Designing a minibinder against a zeta toxin domain

The starting design is a 64-residue minibinder that lays a long helix and a short strand against its target, a zeta toxin domain-containing protein from Pseudomonadota. All structures and effects described here are computed predictions, untested by experiment.

Target: MNEQEKALEQAALEFARANKKKIAREITDRQLYLSESSPVSVFMAGSPGAGKTEFSKRYLSLLQESSGYEILRIDPDDYRSRIPGYTGSNSWLVQGAATIITEKVFDLALEQKQSFLLDGTFADWPKSYSNISRCLGRGRDVEILYVYQPPEQAWRFVQAREVQEGRMVPFERFVDIFFRAHEAVKAALQQFGDNVRLQILVKPIDNGRHVLHSDVKDLDQVLRISMTREEIYERCQQEQP

Starting design: MFEYDFENLDEFLNSDGPERALEARLARSGNPEERRRALRAFQLLFALMRANYEEHKEYLRRRR

Backbone model:
Amino acid sequence: MNEQEKALEQAALEFARANKKKIAREITDRQLYLSESSPVSVFMAGSPGAGKTEFSKRYLSLLQESSGYEILRIDPDDYRSRIPGYTGSNSWLVQGAATIITEKVFDLALEQKQSFLLDGTFADWPKSYSNISRCLGRGRDVEILYVYQPPEQAWRFVQAREVQEGRMVPFERFVDIFFRAHEAVKAALQQFGDNVRLQILVKPIDNGRHVLHSDVKDLDQVLRISMTREEIYERCQQEQP
Amino acid sequence: MFEYDFENLDEFLNSDGPERALEARLARSGNPEERRRALRAFQLLFALMRANYEEHKEYLRRRR
Repeated sequence: MNEQEKALEQAALEFARANKKKIAREITDRQLYLSESSPVSVFMAGSPGAGKTEFSKRYLSLLQESSGYEILRIDPDDYRSRIPGYTGSNSWLVQGAATIITEKVFDLALEQKQSFLLDGTFADWPKSYSNISRCLGRGRDVEILYVYQPPEQAWRFVQAREVQEGRMVPFERFVDIFFRAHEAVKAALQQFGDNVRLQILVKPIDNGRHVLHSDVKDLDQVLRISMTREEIYERCQQEQP
Repeated sequence: MFEYDFENLDEFLNSDGPERALEARLARSGNPEERRRALRAFQLLFALMRANYEEHKEYLRRRR
């Protein structure tokens, strides 16, 4: 990393530290996202390119339309544009700053007893464990929404995003997140039992149907990943047009 | 726990199923807080099922 990039990264971190409270208060608008006695926390899970962001936006929009229930969508990607120096193609330089803002948004939503959906991969198990533990400790209902896309299709989406948005996800990192997200969901069921509710959306490769599995108690009975890392590498490399 | 695909979802959405499920949950709860949680759980599940249905319809449209 060159000196200009180091300076930008440091300035982004300083900006986030100085402004996180103000930004988080704007994002967690109490007039839009009302305080509840038993708020819900929804954690998205799944690989990059699984369609989590698109699905979560449609989900919350339909929830609002049908019931008037406004749930805060927490998405670190949305906060990058607030950070000075972000160009749309240098997201790695502002990722630390976006994380600082995201953590403050999460903290404030907990303090203000607001329902939220966290749009992430769930792949960092220590962080996911901590977040769920904090939510349960505050009497919140916790749901995990695991969106499964076959890896060869998810990888095509990741590559298309790279072209359009200038976002870079190394293939090795995509594969790692794919497996880690799955294992973290399994760990969450094992660790928290009936205290978390697991919903799984399984997307097909072909003309098959999108299948929703609700209130899943055993991940292996619904979705088993039997592919090795090498098999995924082969499937994704063979999909080149 | 149940499993839904689009044929089952169409049938469910066009029936009294969602309202009946809500009524059953509310009838089991004498605690106002439990009733509130049951209503929220239903709202989330219904919207989730609808979102899955809309996503699949859009997927088929994009493929022609």

The binder's strand pairs with the backbone of target L212 and S214. Along its helix, L44, A47, L48 and A51 cover a largely hydrophobic surface around target F55, Y59 and L63. Throughout, residues belong to the binder unless introduced as the target's.

Problem: What is the predicted effect of L45F on binding?

Solution: Neutral. Leucine only grazes target S214, while phenylalanine rests against it. The larger hydrophobic side chain seems to fit without benefit, so the starting design remains the running best.

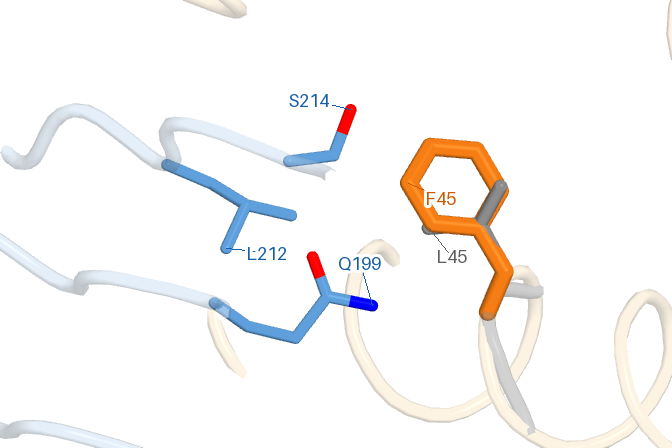
L45F, with the old side chain gray, the new one orange, and target Q199, L212 and S214 blue. In every panel, a dashed line is a polar contact in that particular model; the discussion ignores those that don't recur across predictions.

Problem: Is the M1K/A41Q variant a weaker or stronger partner for the target?

Solution: Apparently neither, as modelled. Lysine gives up methionine's packing against target D215 and V216, and glutamine merely brushes target D141 and R197. Neither substitution is kept.

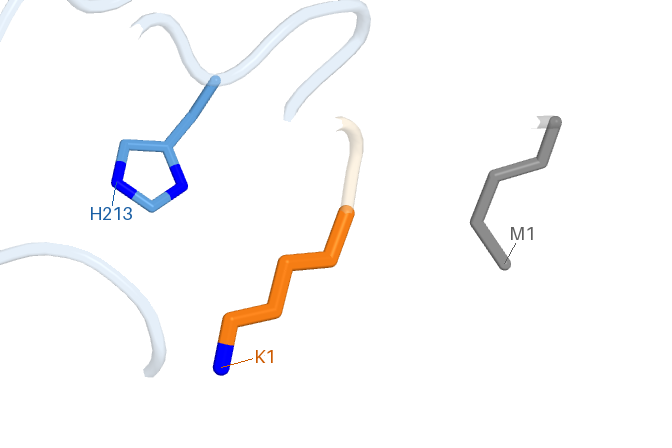
M1K near target H213, with the old binder laid onto the new pose.

Problem: Does F6D/L44A retain less predicted affinity than the running best?

Solution: Yes, far less. F6 lies against target R209 and H210, and L44 against target V40 and L63, but the variant cannot be placed reliably. Lost hydrophobic packing is a plausible cause, though this pair cannot apportion the blame.

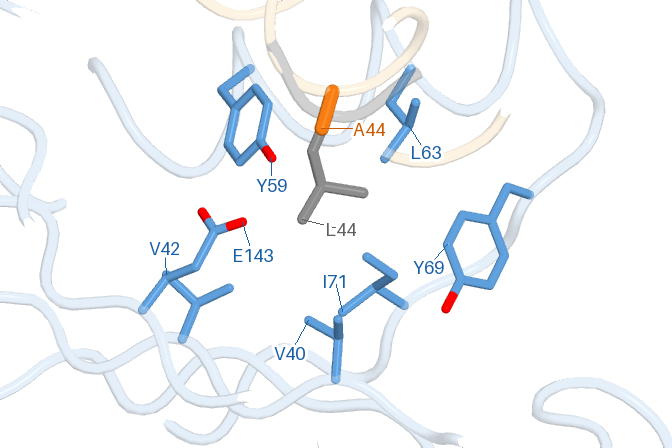
L44A among target V40, Y59, L63 and Y69.

Problem: Is D5W/E55Q predicted to be beneficial, detrimental or neutral?

Solution: Neutral. Tryptophan leans on target R209 as aspartate does. Glutamine replaces a salt bridge to target K203 with a hydrogen bond and meets target H210, perhaps an even trade. The running best stands.

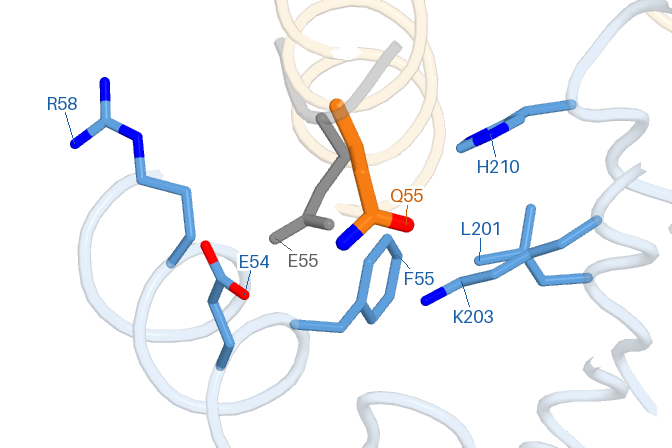
E55Q beside target R58, K203 and H210.

Problem: Would E3V/A47R bind any differently from the running best?

Solution: Yes, far more weakly, by prediction. E3 contacts target H213 and A47 nestles against target Y59 and L63, whereas the variant has no dependable placement. A long, charged arginine may not fit that hydrophobic spot, but valine could also contribute.

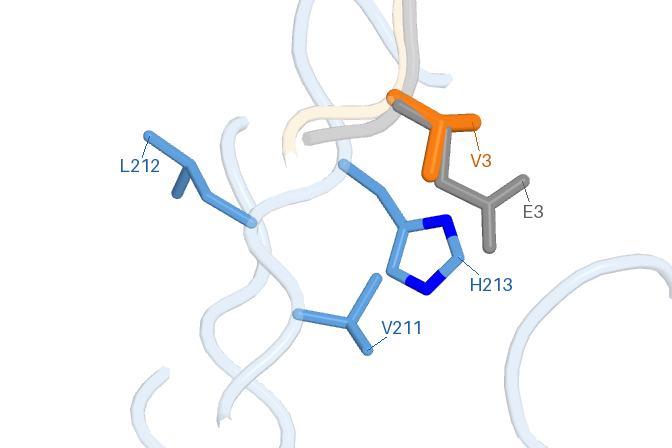
E3V alongside target V211, L212 and H213.

Problem: Suppose you might order the A41L variant. Is it expected to bind better or worse than the running best?

Solution: Neither; it is about the same, and is not kept. Alanine scarcely reaches target R197, while leucine presses against target D141 and R197. Nearby R37 loses hydrogen bonds to target S38 and G139, which may cancel the gain.

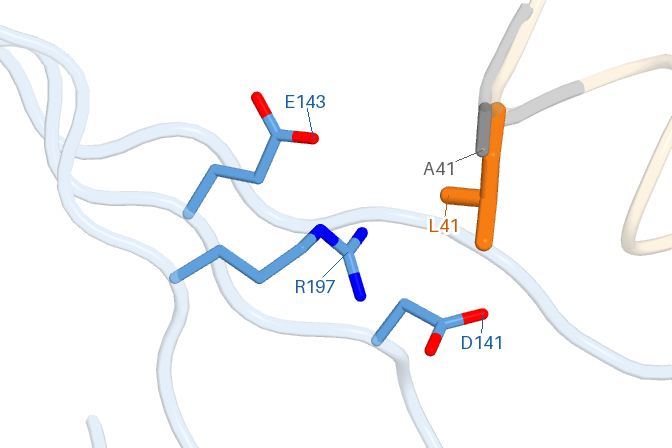
A41L near target D141, E143 and R197.

Problem: What is the predicted effect of L44A alone?

Solution: Strongly negative. Leucine fills the space against target V40 and L63; with alanine, no reliable binding arrangement emerges. A methyl group is probably too short to cover this patch. This substitution would suffice to explain F6D/L44A, although F6D need not be harmless.

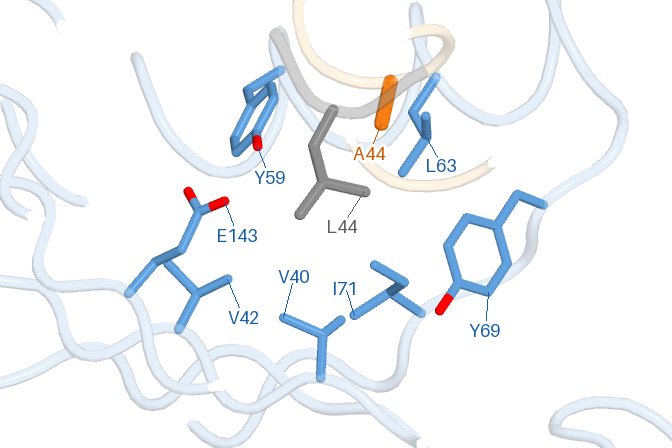
L44A laid onto the earlier design's pose, amid target V40, Y59 and L63.

Problem: Is the N52E variant a weaker or stronger partner?

Solution: Stronger, the prediction suggests, and it becomes the running best. Glutamate keeps asparagine's packing against target L201 and H210, drops its hydrogen bond to the latter's backbone, and reaches target F55. The longer side chain may help more than the charge does.

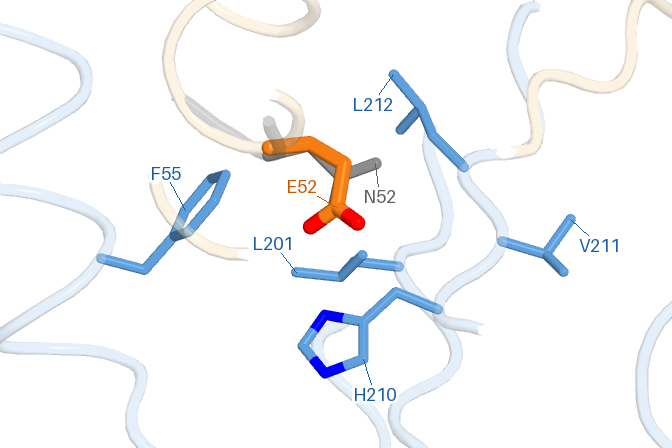
N52E with target F55, L201 and H210.

Problem: Does F6Y retain less predicted affinity than the running best?

Solution: Yes, much less. Phenylalanine now only skims target H210, while tyrosine settles against target R209. Y4 loses its backbone hydrogen bonding to target L212, suggesting that the added hydroxyl disturbs the neighbouring strand pairing.

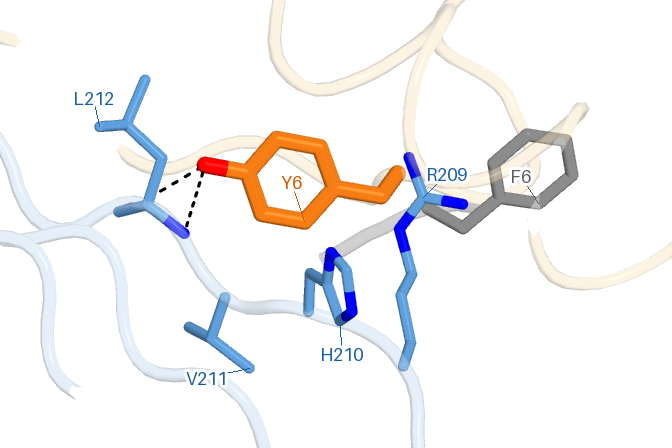
F6Y beside target R209, H210 and L212.

Problem: Which label fits the prediction for R36M/A47T: beneficial, detrimental or neutral?

Solution: Detrimental. Methionine loses arginine's faint contact with target S37. Threonine keeps alanine's partners and adds target L62, yet R37 loses its salt bridge to target D141. Branching at position 47 might nudge the helix, but the two substitutions cannot be separated.

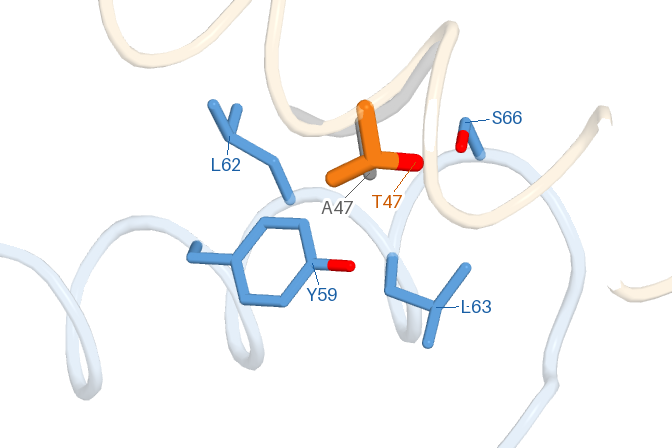
A47T against target Y59, L62 and L63.

Problem: Would L45H bind any differently from the running best?

Solution: Yes, modelled binding is far weaker. Leucine lightly touches target Q199 and S214, and histidine only the latter. M1 also comes away from target D215, V216 and V222. A more polar residue here may unsettle the binder's N-terminal end.

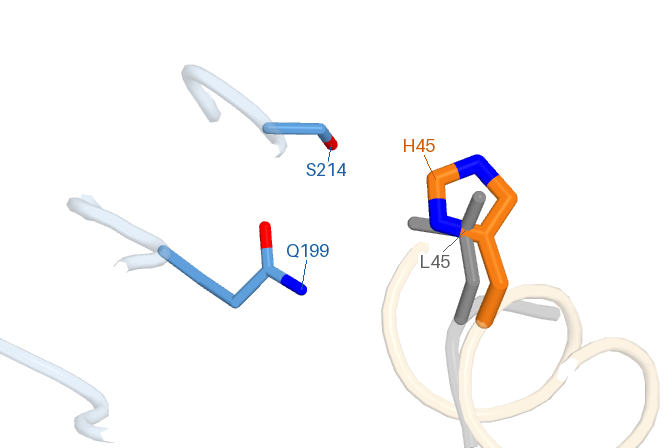
L45H near target Q199 and S214.

Problem: Before ordering L48M, should you expect better or worse binding than the running best?

Solution: Worse; predicted binding drops sharply. Both side chains contact target F55, Y59, L145, Q199 and L212, so their partners do not explain the loss. Branched leucine may fill this pocket more snugly than flexible methionine.

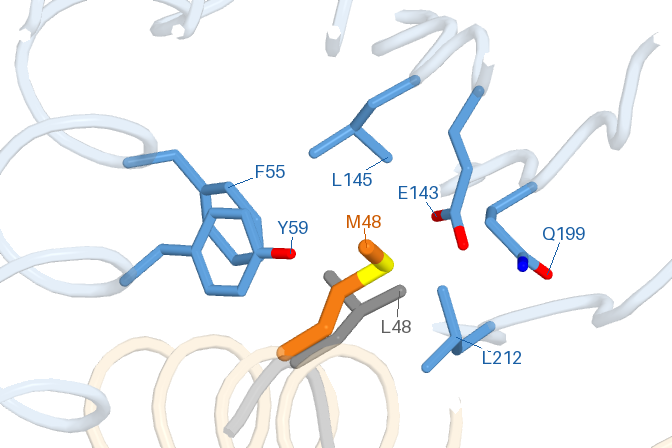
L48M among target F55, Y59, L145, Q199 and L212.

Problem: What is the predicted effect of A21L/H56A?

Solution: Positive. Both substitutions join N52E in the running best. Position 21 has no lasting target contact before or after, while alanine at 56 keeps histidine's contact with target H210 and releases target R209. Elsewhere, R50 gains a salt bridge to target E65. The helix may seat better, through either substitution or both.

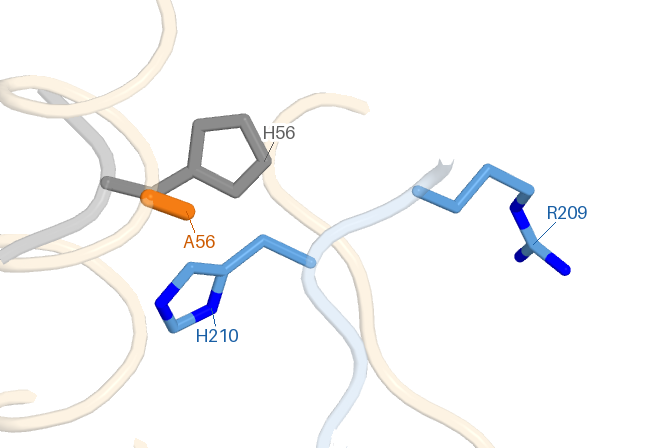
H56A beside target R209 and H210.

Problem: Is the E52L variant a weaker or stronger partner?

Solution: Apparently neither, as computed, so glutamate stays. Leucine loses the hydrogen bond to target H210, retains packing against target H210 and L212, and adds target L201. A negative charge therefore seems dispensable here.

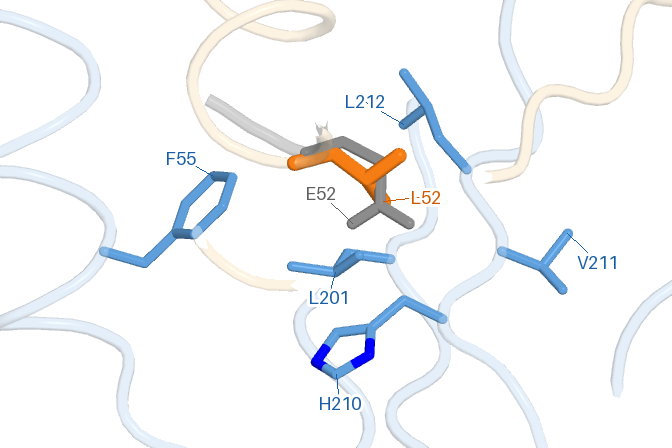
E52L with target L201, H210 and L212.

Problem: Does L44A/F46V retain less predicted affinity than the running best?

Solution: Yes, far less. L44 covers target V40, L63 and Y69, and F46 meets target S66, but the variant finds no convincing position. This echoes L44A alone and leaves the effect of F46V unknown.

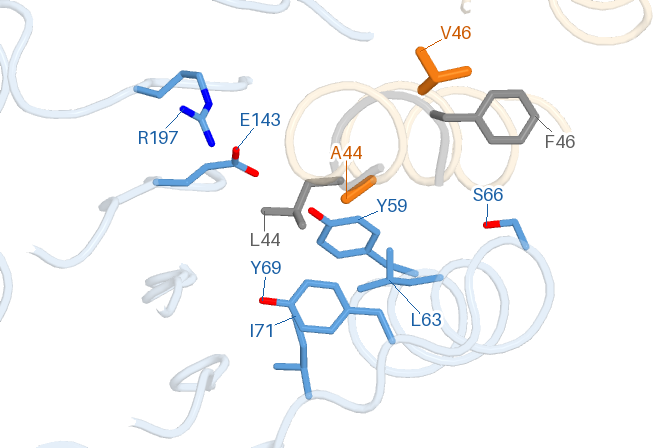
L44A/F46V laid onto the earlier design's pose, near target L63, S66 and Y69.

Problem: Is L45R predicted to be beneficial, detrimental or neutral?

Solution: Highly detrimental. Where leucine grazes target Q199 and S214, arginine forms a salt bridge with target D215 but approaches the positive target R197. Y4 also loses its backbone pairing with target L212. Repulsion and a disturbed strand plausibly outweigh the new bridge.

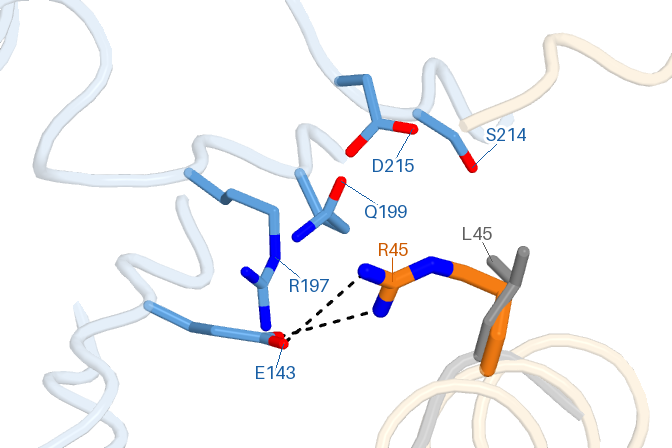
L45R among target R197, Q199, S214 and D215.

The best design overall carries A21L/N52E/H56A. Its modelled interface is confident, and it is predicted to bind far better than the start.

Final design: MFEYDFENLDEFLNSDGPERLLEARLARSGNPEERRRALRAFQLLFALMRAEYEEAKEYLRRRR

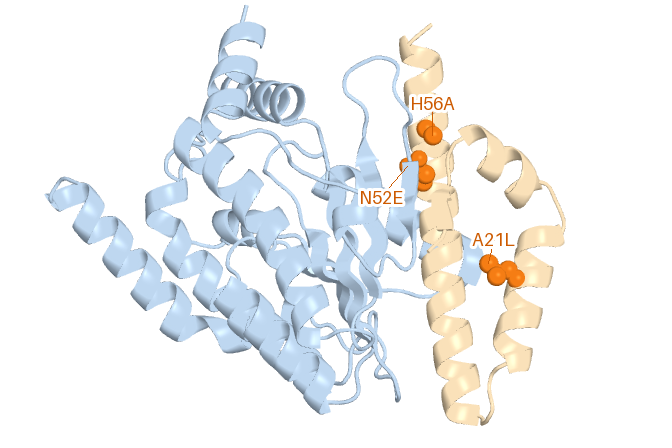
The final complex, with the target pale blue, the binder pale orange, and the A21L/N52E/H56A side chains as orange spheres.

The predictions favor a closely fitted hydrophobic core: leucine at 44 against target V40, L63 and Y69, and leucine at 48 against target F55, Y59, L145 and L212. Alanine looks safest at 47, although its replacements come only with other substitutions. Position 45 accepts hydrophobic leucine or phenylalanine, and 52 accepts glutamate or leucine beside target H210. Alanine at 56 is favored in company with leucine at 21.

Around this core, the favored design pairs the backbones of F2 and Y4 with target S214 and L212, and forms salt bridges from R37, R40, R50 and E55 to target D141, E36, E65 and K203, respectively. The predictions argue against alanine at 44, methionine at 48, histidine or arginine at 45, and tyrosine at 6.